# Fitting a helical minibinder to a WXG100 protein

A largely helical protein poses a problem of fit: its exposed nonpolar side chains lie among charged and polar ones, and a partner must cover the former without stranding the latter away from water. Here the target is a WXG100 family type VII secretion target from Paenibacillus, and the binder has 81 residues in three helices.

Target sequence: MSRSIVVELVDLMNAEKEINDLMDMLEANKRHVRSIDESIGDWKGKSAEELRRKMDRFQNILGEWIADFKQQQIELVKYTYRMERADRGN

Starting binder: MSYYKKIKRLYKKAIEEMSDELFDILADAIKEIASILSKDDDSDDDDDDDDDDDGDATIVLTLLNKMKRNIQKMAKILLRL

Computed backbone of the complex, before any changes:
Amino acid sequence: MSRSIVVELVDLMNAEKEINDLMDMLEANKRHVRSIDESIGDWKGKSAEELRRKMDRFQNILGEWIADFKQQQIELVKYTYRMERADRGN
Amino acid sequence: MSYYKKIKRLYKKAIEEMSDELFDILADAIKEIASILSKDDDSDDDDDDDDDDDGDATIVLTLLNKMKRNIQKMAKILLRL
Repeated sequence: MSRSIVVELVDLMNAEKEINDLMDMLEANKRHVRSIDESIGDWKGKSAEELRRKMDRFQNILGEWIADFKQQQIELVKYTYRMERADRGN
Repeated sequence: MSYYKKIKRLYKKAIEEMSDELFDILADAIKEIASILSKDDDSDDDDDDDDDDDGDATIVLTLLNKMKRNIQKMAKILLRL
């Protein structure tokens, strides 16, 4: 097993931890949006409607971000596995 | 350069762009809440209307600032290489 494979595995483990930390923060922000929605649930007027729209957009962006991170995490693990197999075959 | 570093660089760029959009949403929301709080201070009639909206607006402002701080932490993690 080459030294470059070991370095890449350590980098992968660090990236996975960072992505998990980021997703935990995104989930916390989703909970904060729910708390805001509850606090303004009976607010009326244009400002309240605009705030609700902003929070919906914020939450949608967070969801897309989480999905993208999960997909990239999967692809990174697949890449590392291919590199390990290719190094062994050569 | 390793494939992991290439992917991380692409992530960094994408997240910076999305973080800017999230910051803009939060900044606009904070301005709206601050405007609501300022309108309550703009009364010259010194009336004693119930101020339940002021309490809820303060809670909302606090949550918005927590969300902003979380986005800042996330961006900081992504910039660390």

All structures and changes in binding come from computer prediction, not from experiment. Each round makes substitutions in the best binder so far, the parent, and is judged against it.

## Round 1: L22F, I59K and L64I

Binder Leu22 lies against target Phe58, Ile61 and Trp65. In helix 3, Ile59 grazes target Ser39, and Leu64 meets target Ile36 and Met55. The combination is predicted to be very helpful and becomes the parent.

The binder shifts: Phe22 keeps only Phe58, Lys59 and Ile64 barely reach the target, and binder Tyr11 gains a hydrogen bond to the target's Met23 backbone. Aromatic packing may contribute, but no single substitution can take the credit.

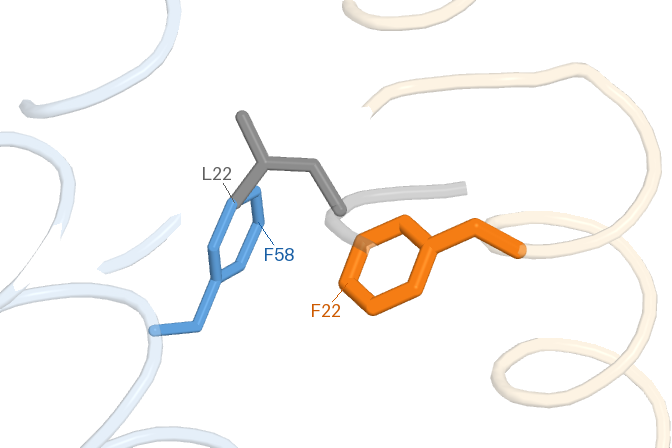
L22F beside target Phe58, with the old binder overlaid on the new pose; old side chains are gray, new ones orange and target residues blue. These views use one predicted model apiece and draw its polar contacts as dashes; the text follows the consensus of the predictions, so the two can differ.

## Round 2: E32T

Glu32, in binder helix 2, has no steady contact in the parent. Threonine here is predicted to be very harmful. It reaches target Ser47 and Leu51, but the binder moves and several helix 1 contacts change. A β-branched residue may suit this helix poorly.

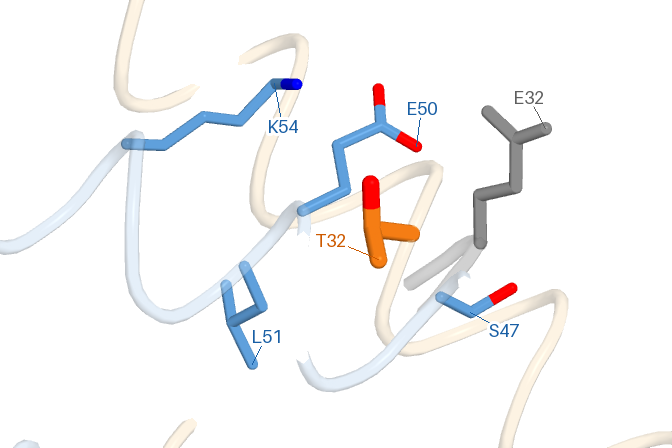
E32T, overlaid on the new pose, with target Ser47, Glu50, Leu51 and Lys54.

## Round 3: L10Y, L26A and K59Y

Binder Leu10 rests on target Phe69 and Gln72, Leu26 touches target Met55, and Lys59 skims target Ser39. The set is predicted to be harmless, with no clear gain, so the parent stays. Tyr10 keeps both partners, Ala26 loses Met55, and Tyr59 remains peripheral. The Met55 contact may be dispensable, unless another change compensates.

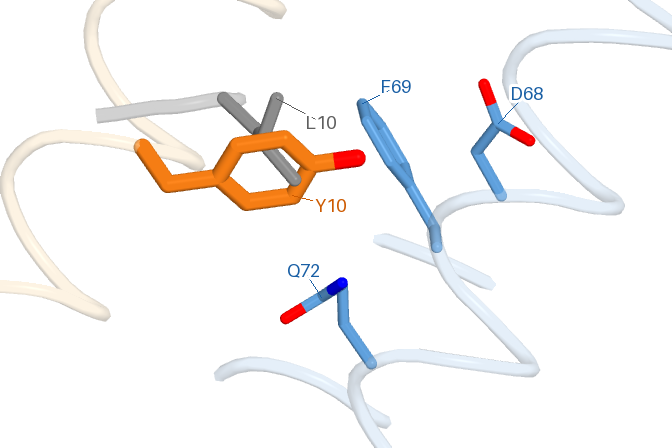
L10Y with target Asp68, Phe69 and Gln72.

## Round 4: L10V

Binder Leu10, the helix 1 contact for target Phe69 and Gln72, now changes alone. The prediction is that valine is very harmful. It holds neither partner. Since leucine and tyrosine both do, this position probably needs reach.

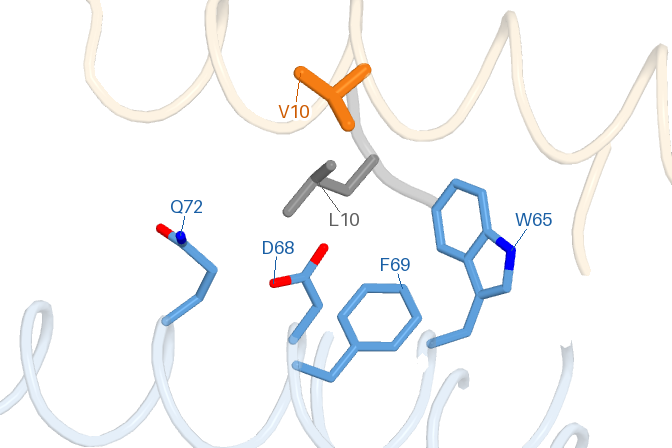
L10V with target Trp65, Asp68, Phe69 and Gln72.

## Round 5: I64S

Binder Ile64 only brushes target Ile36. Serine is predicted to be very harmful, leaving no reliable model of the complex. So light a contact hardly explains this; a nonpolar residue here may support the binder's own fold.

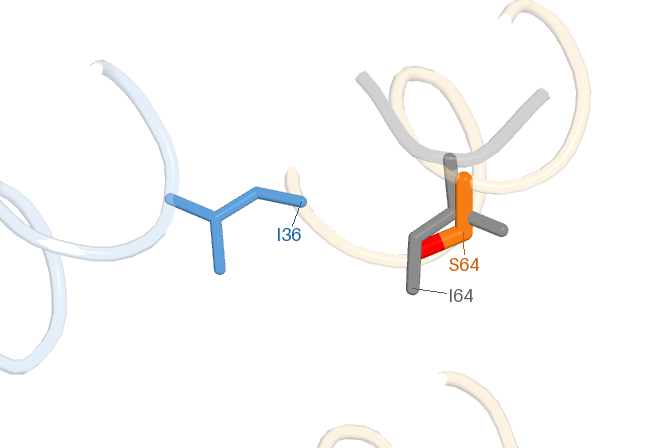
I64S with target Ile36.

## Round 6: Y3I

Near the start of helix 1, binder Tyr3 lies on target Glu75 and Leu76. Isoleucine is predicted to be helpful, and this variant becomes the parent. The partners are unchanged, so contacts alone do not explain the gain. A compact aliphatic group may fit better against Leu76.

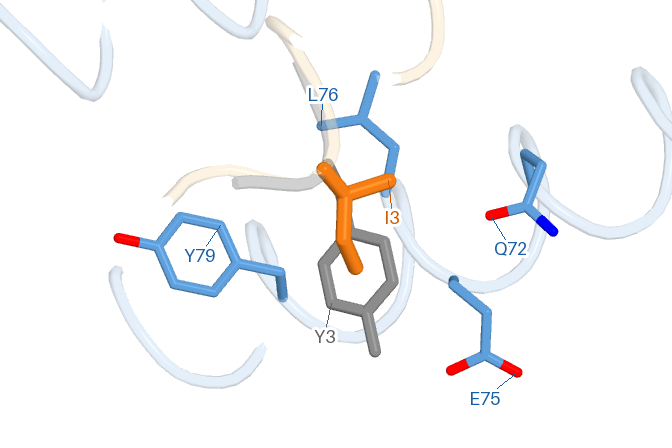
Y3I with target Gln72, Glu75, Leu76 and Tyr79.

## Round 7: I30W

In helix 2, binder Ile30 nestles against target Trp43 and Leu51. Enlarging it is predicted to be very harmful. Trp30 has no steady partner, and the binder shifts, losing even the distant Ile3 contacts. The site seems to need isoleucine's shape as well as its hydrophobicity.

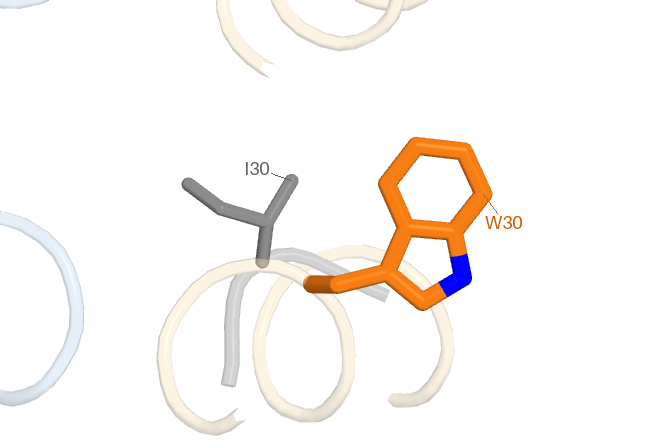
I30W, overlaid on the new pose, with no target residue near enough to draw.

## Round 8: M18L, L63T and R80K

Met18, in a binder loop, spans target Phe58, Leu62 and Trp65. Leu63 covers target His32, Ser35 and Ile36, while Arg80 forms a salt bridge with target Glu18. Together the substitutions are predicted to be very harmful.

In a shifted pose, Leu18 keeps only Trp65, Thr63 loses Ser35, and Lys80 makes no bridge. Each new side chain is shorter, and any of these losses could matter.

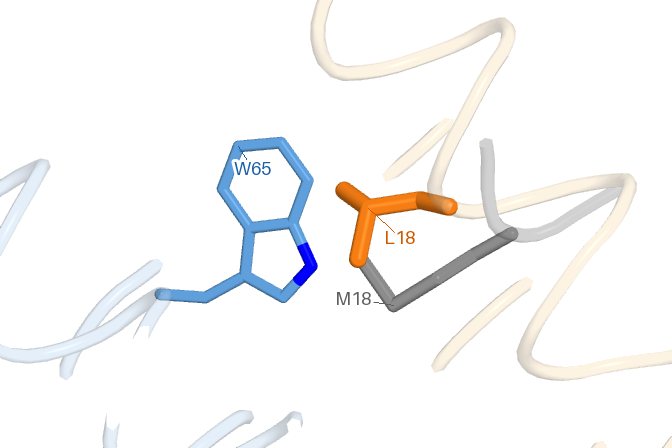
M18L, overlaid on the new pose, with target Trp65.

## Round 9: K6L, L10A and I33P

Binder Lys6 touches target Gln72, Leu10 meets target Phe69, and Ile33 contacts target Trp43, Ser47, Ala48 and Leu51. This trio is predicted to be very harmful. Leu6 and Ala10 lose contact, and Pro33 barely reaches Ser47. Alanine's shortness echoes L10V, and proline may also disrupt helix 2.

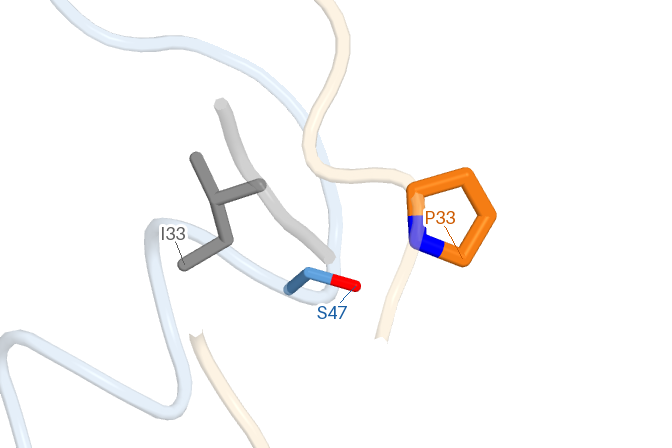
I33P, overlaid on the new pose, with target Ser47.

## Round 10: Y4M, L26D and K59Y

Binder Tyr4 covers target Leu12 and Ala15, Leu26 meets target Met55, and Lys59 sits at the rim. The predicted effect is very harmful. Met4 keeps only Ala15, Asp26 has no steady partner, and Tyr59 touches target Ser35. Round 3 tolerates Tyr59 and the loss of Met55, so suspicion falls on the missing Tyr4 ring or the new charge near nonpolar surface.

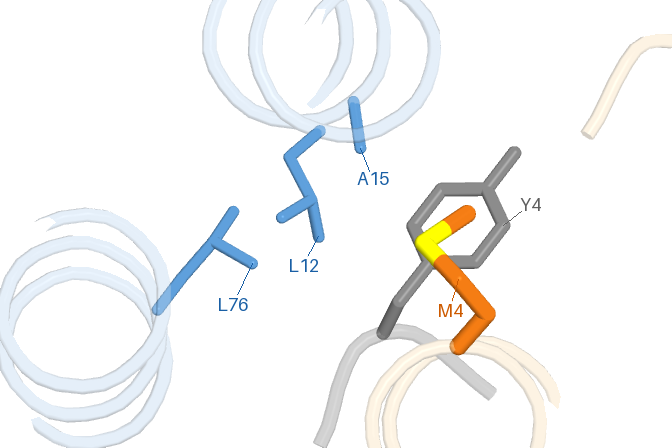
Y4M with target Leu12, Ala15 and Leu76.

## Round 11: M67Y

Binder Met67, in helix 3, packs against target Asn29, His32 and Val33, and shares a backbone hydrogen bond with Asn29. Tyrosine is predicted to be very harmful. It reaches target Phe58 but gives up His32 and the hydrogen bond, while binder Phe23 loses Phe58. A rigid ring probably crowds a space that flexible methionine fits.

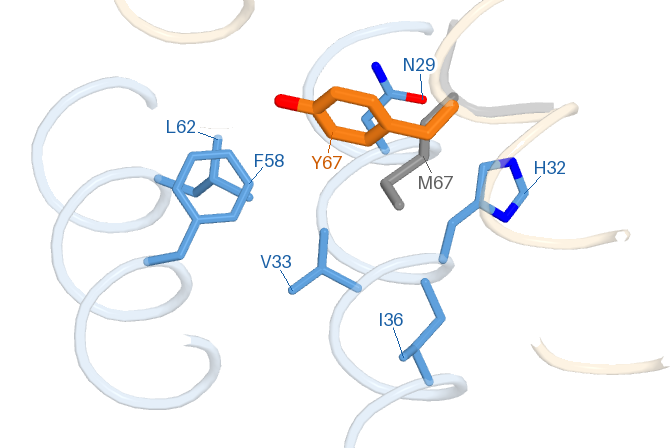
M67Y with target Asn29, His32, Val33 and Phe58.

## Round 12: L37F

Binder Leu37, in helix 2, leans on target Trp43. Exchanging it for phenylalanine is predicted to be very harmful. Phe37 makes no steady contact, suggesting that the ring cannot occupy leucine's place beside the indole.

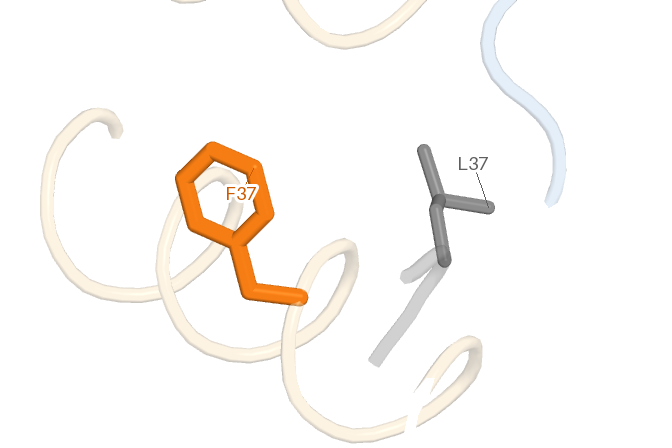
L37F, overlaid on the new pose, with no target residue near enough to draw.

## Round 13: M74R

In helix 3, binder Met74 sits on the target's Leu22, Met25 and Leu26. Arginine is predicted to be very harmful. It gains a salt bridge to target Glu18 and touches Asp21, but leaves target Leu26. The ion pair apparently cannot repay the loss of a nonpolar fit.

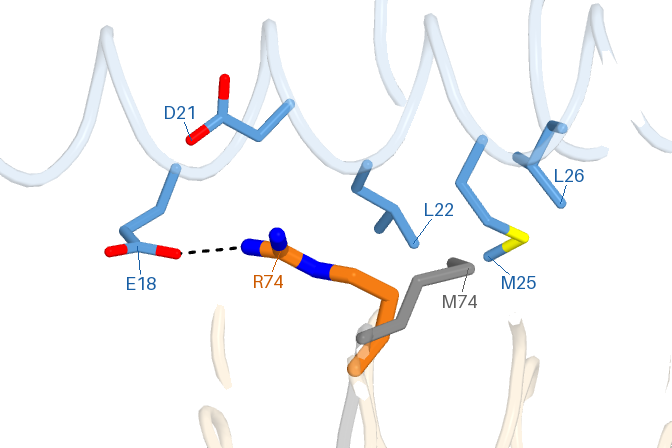
M74R with target Glu18, Asp21, Leu22, Met25 and Leu26.

## Round 14: K6N, E17F and F22I

Binder Lys6, Glu17 and Phe22 contact target Gln72, Trp65 and Phe58, respectively. Changing all three is predicted to be very harmful. Asn6 barely reaches Gln72, Phe17 retains Trp65, and Ile22 touches Phe58, Ile61 and Trp65, as the original leucine does. Binder Met18 loses target Phe58 and Leu62. This fits a preference for phenylalanine at position 22 without isolating it.

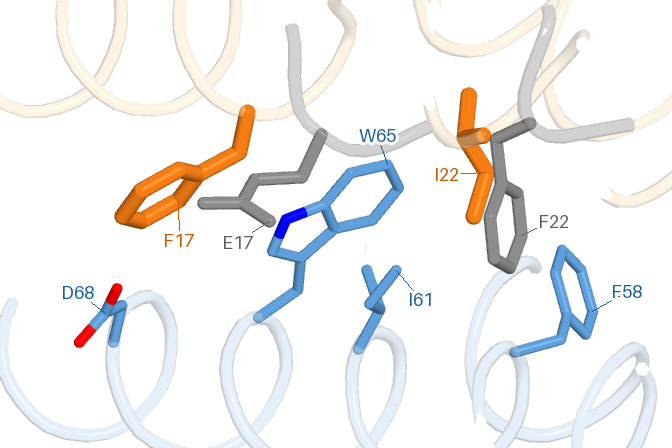
F22I and E17F, overlaid on the new pose, with target Phe58, Ile61, Trp65 and Asp68.

## Round 15: I3H

Binder Ile3 rests against target Glu75 and Leu76. For histidine, the prediction is a very harmful change. His3 trades both partners for target Tyr79. Isoleucine thus outperforms two rings with polar groups, suggesting that this spot prefers an aliphatic side chain.

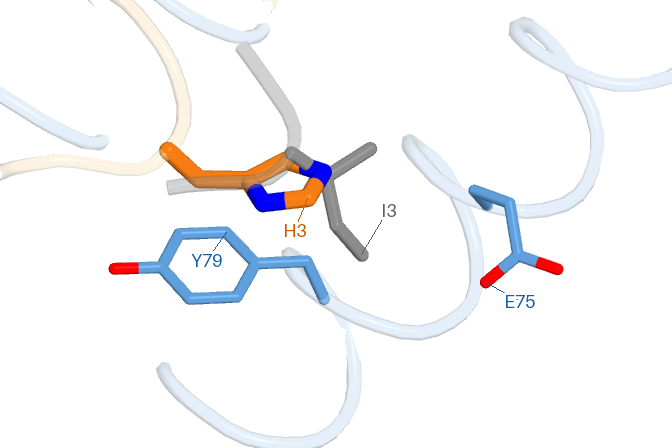
I3H, overlaid on the new pose, with target Glu75 and Tyr79.

## Round 16: L26R, M74Y and I77N

Binder Leu26 touches target Met55. Binder Met74 covers the target's Leu22, Met25 and Leu26, and Ile77 meets its Glu18 and Leu22. The combination is predicted to be very harmful, and no trustworthy pose emerges. Adding charge, bulk and polarity at nonpolar contacts plausibly spoils the packing, though the blame cannot be divided.

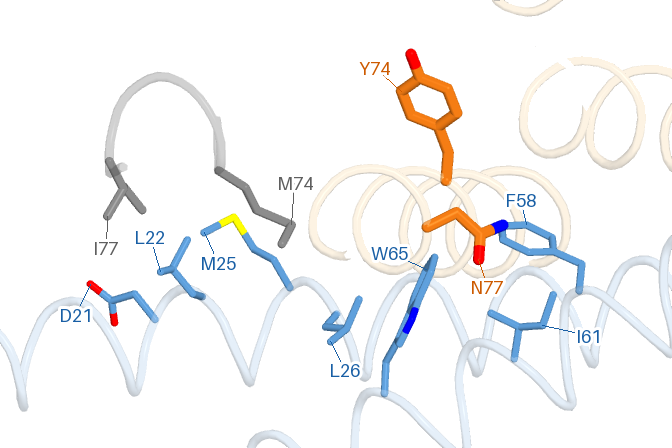
M74Y and I77N, overlaid on the parent's pose, with target residues including Leu22, Met25, Leu26 and Phe58.

## Round 17: R9I, I30T and A57Q

Binder Arg9 has no steady partner, Ile30 contacts target Trp43 and Leu51, and Ala57 also touches Trp43. These substitutions are predicted to be very harmful. The binder shifts; Ile9 stays unengaged and Gln57 keeps Trp43, but Thr30 loses both partners. As with I30W, losing isoleucine's fit is a likely cause, though here it is not isolated.

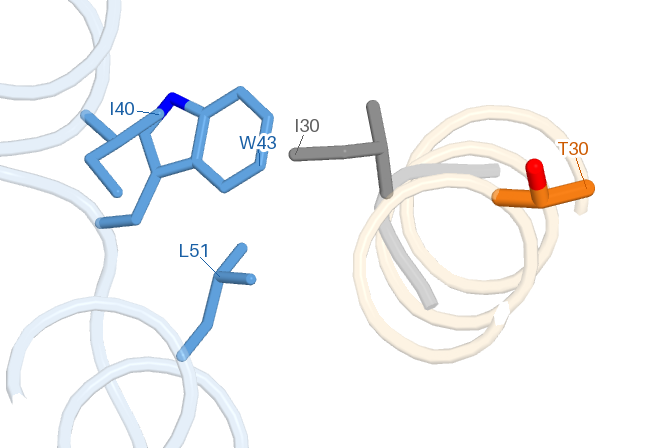
I30T with target Ile40, Trp43 and Leu51.

## What this target wants

The best design comes from round 6 and carries Y3I, L22F, I59K and L64I. Its interface is confidently modelled, and its predicted binding is much better than the starting binder's.

Final binder: MSIYKKIKRLYKKAIEEMSDEFFDILADAIKEIASILSKDDDSDDDDDDDDDDDGDATKVLTLINKMKRNIQKMAKILLRL

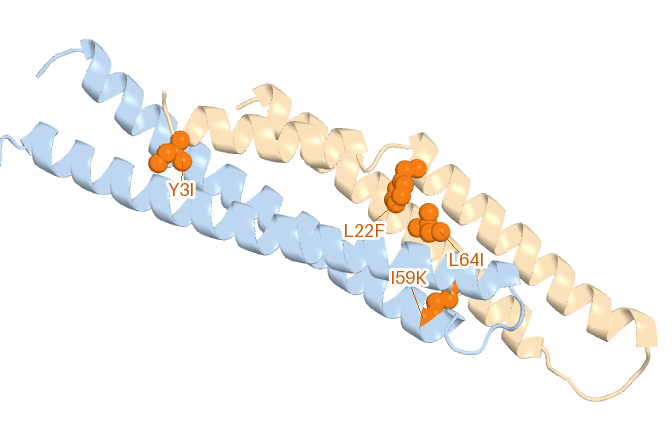
The final complex, with the target pale blue, the binder pale orange and side chains that differ from the start as orange spheres.

The predictions favor closely fitted nonpolar side chains along all three binder helices. In helix 1, they favor isoleucine at position 3 against target Leu76, and leucine or possibly tyrosine at 10 to reach target Phe69. Binder Met18 and Phe22 cover the region around target Phe58, although their evidence comes from combined substitutions. Aliphatic residues at binder positions 30, 33 and 37 surround target Trp43.

In helix 3, the predictions favor a nonpolar residue at 64, methionine at 67 beside target Asn29 and Val33, and methionine at 74 over target Leu22 and Leu26. Binder Asn70 and Arg80 add polar links to target Asn29 and Glu18, neither tested alone, while position 59 appears tolerant.

The models disfavor larger rings at binder positions 30, 37 and 67, short side chains at 10, threonine at 32, and charge at 74, even when it brings a salt bridge.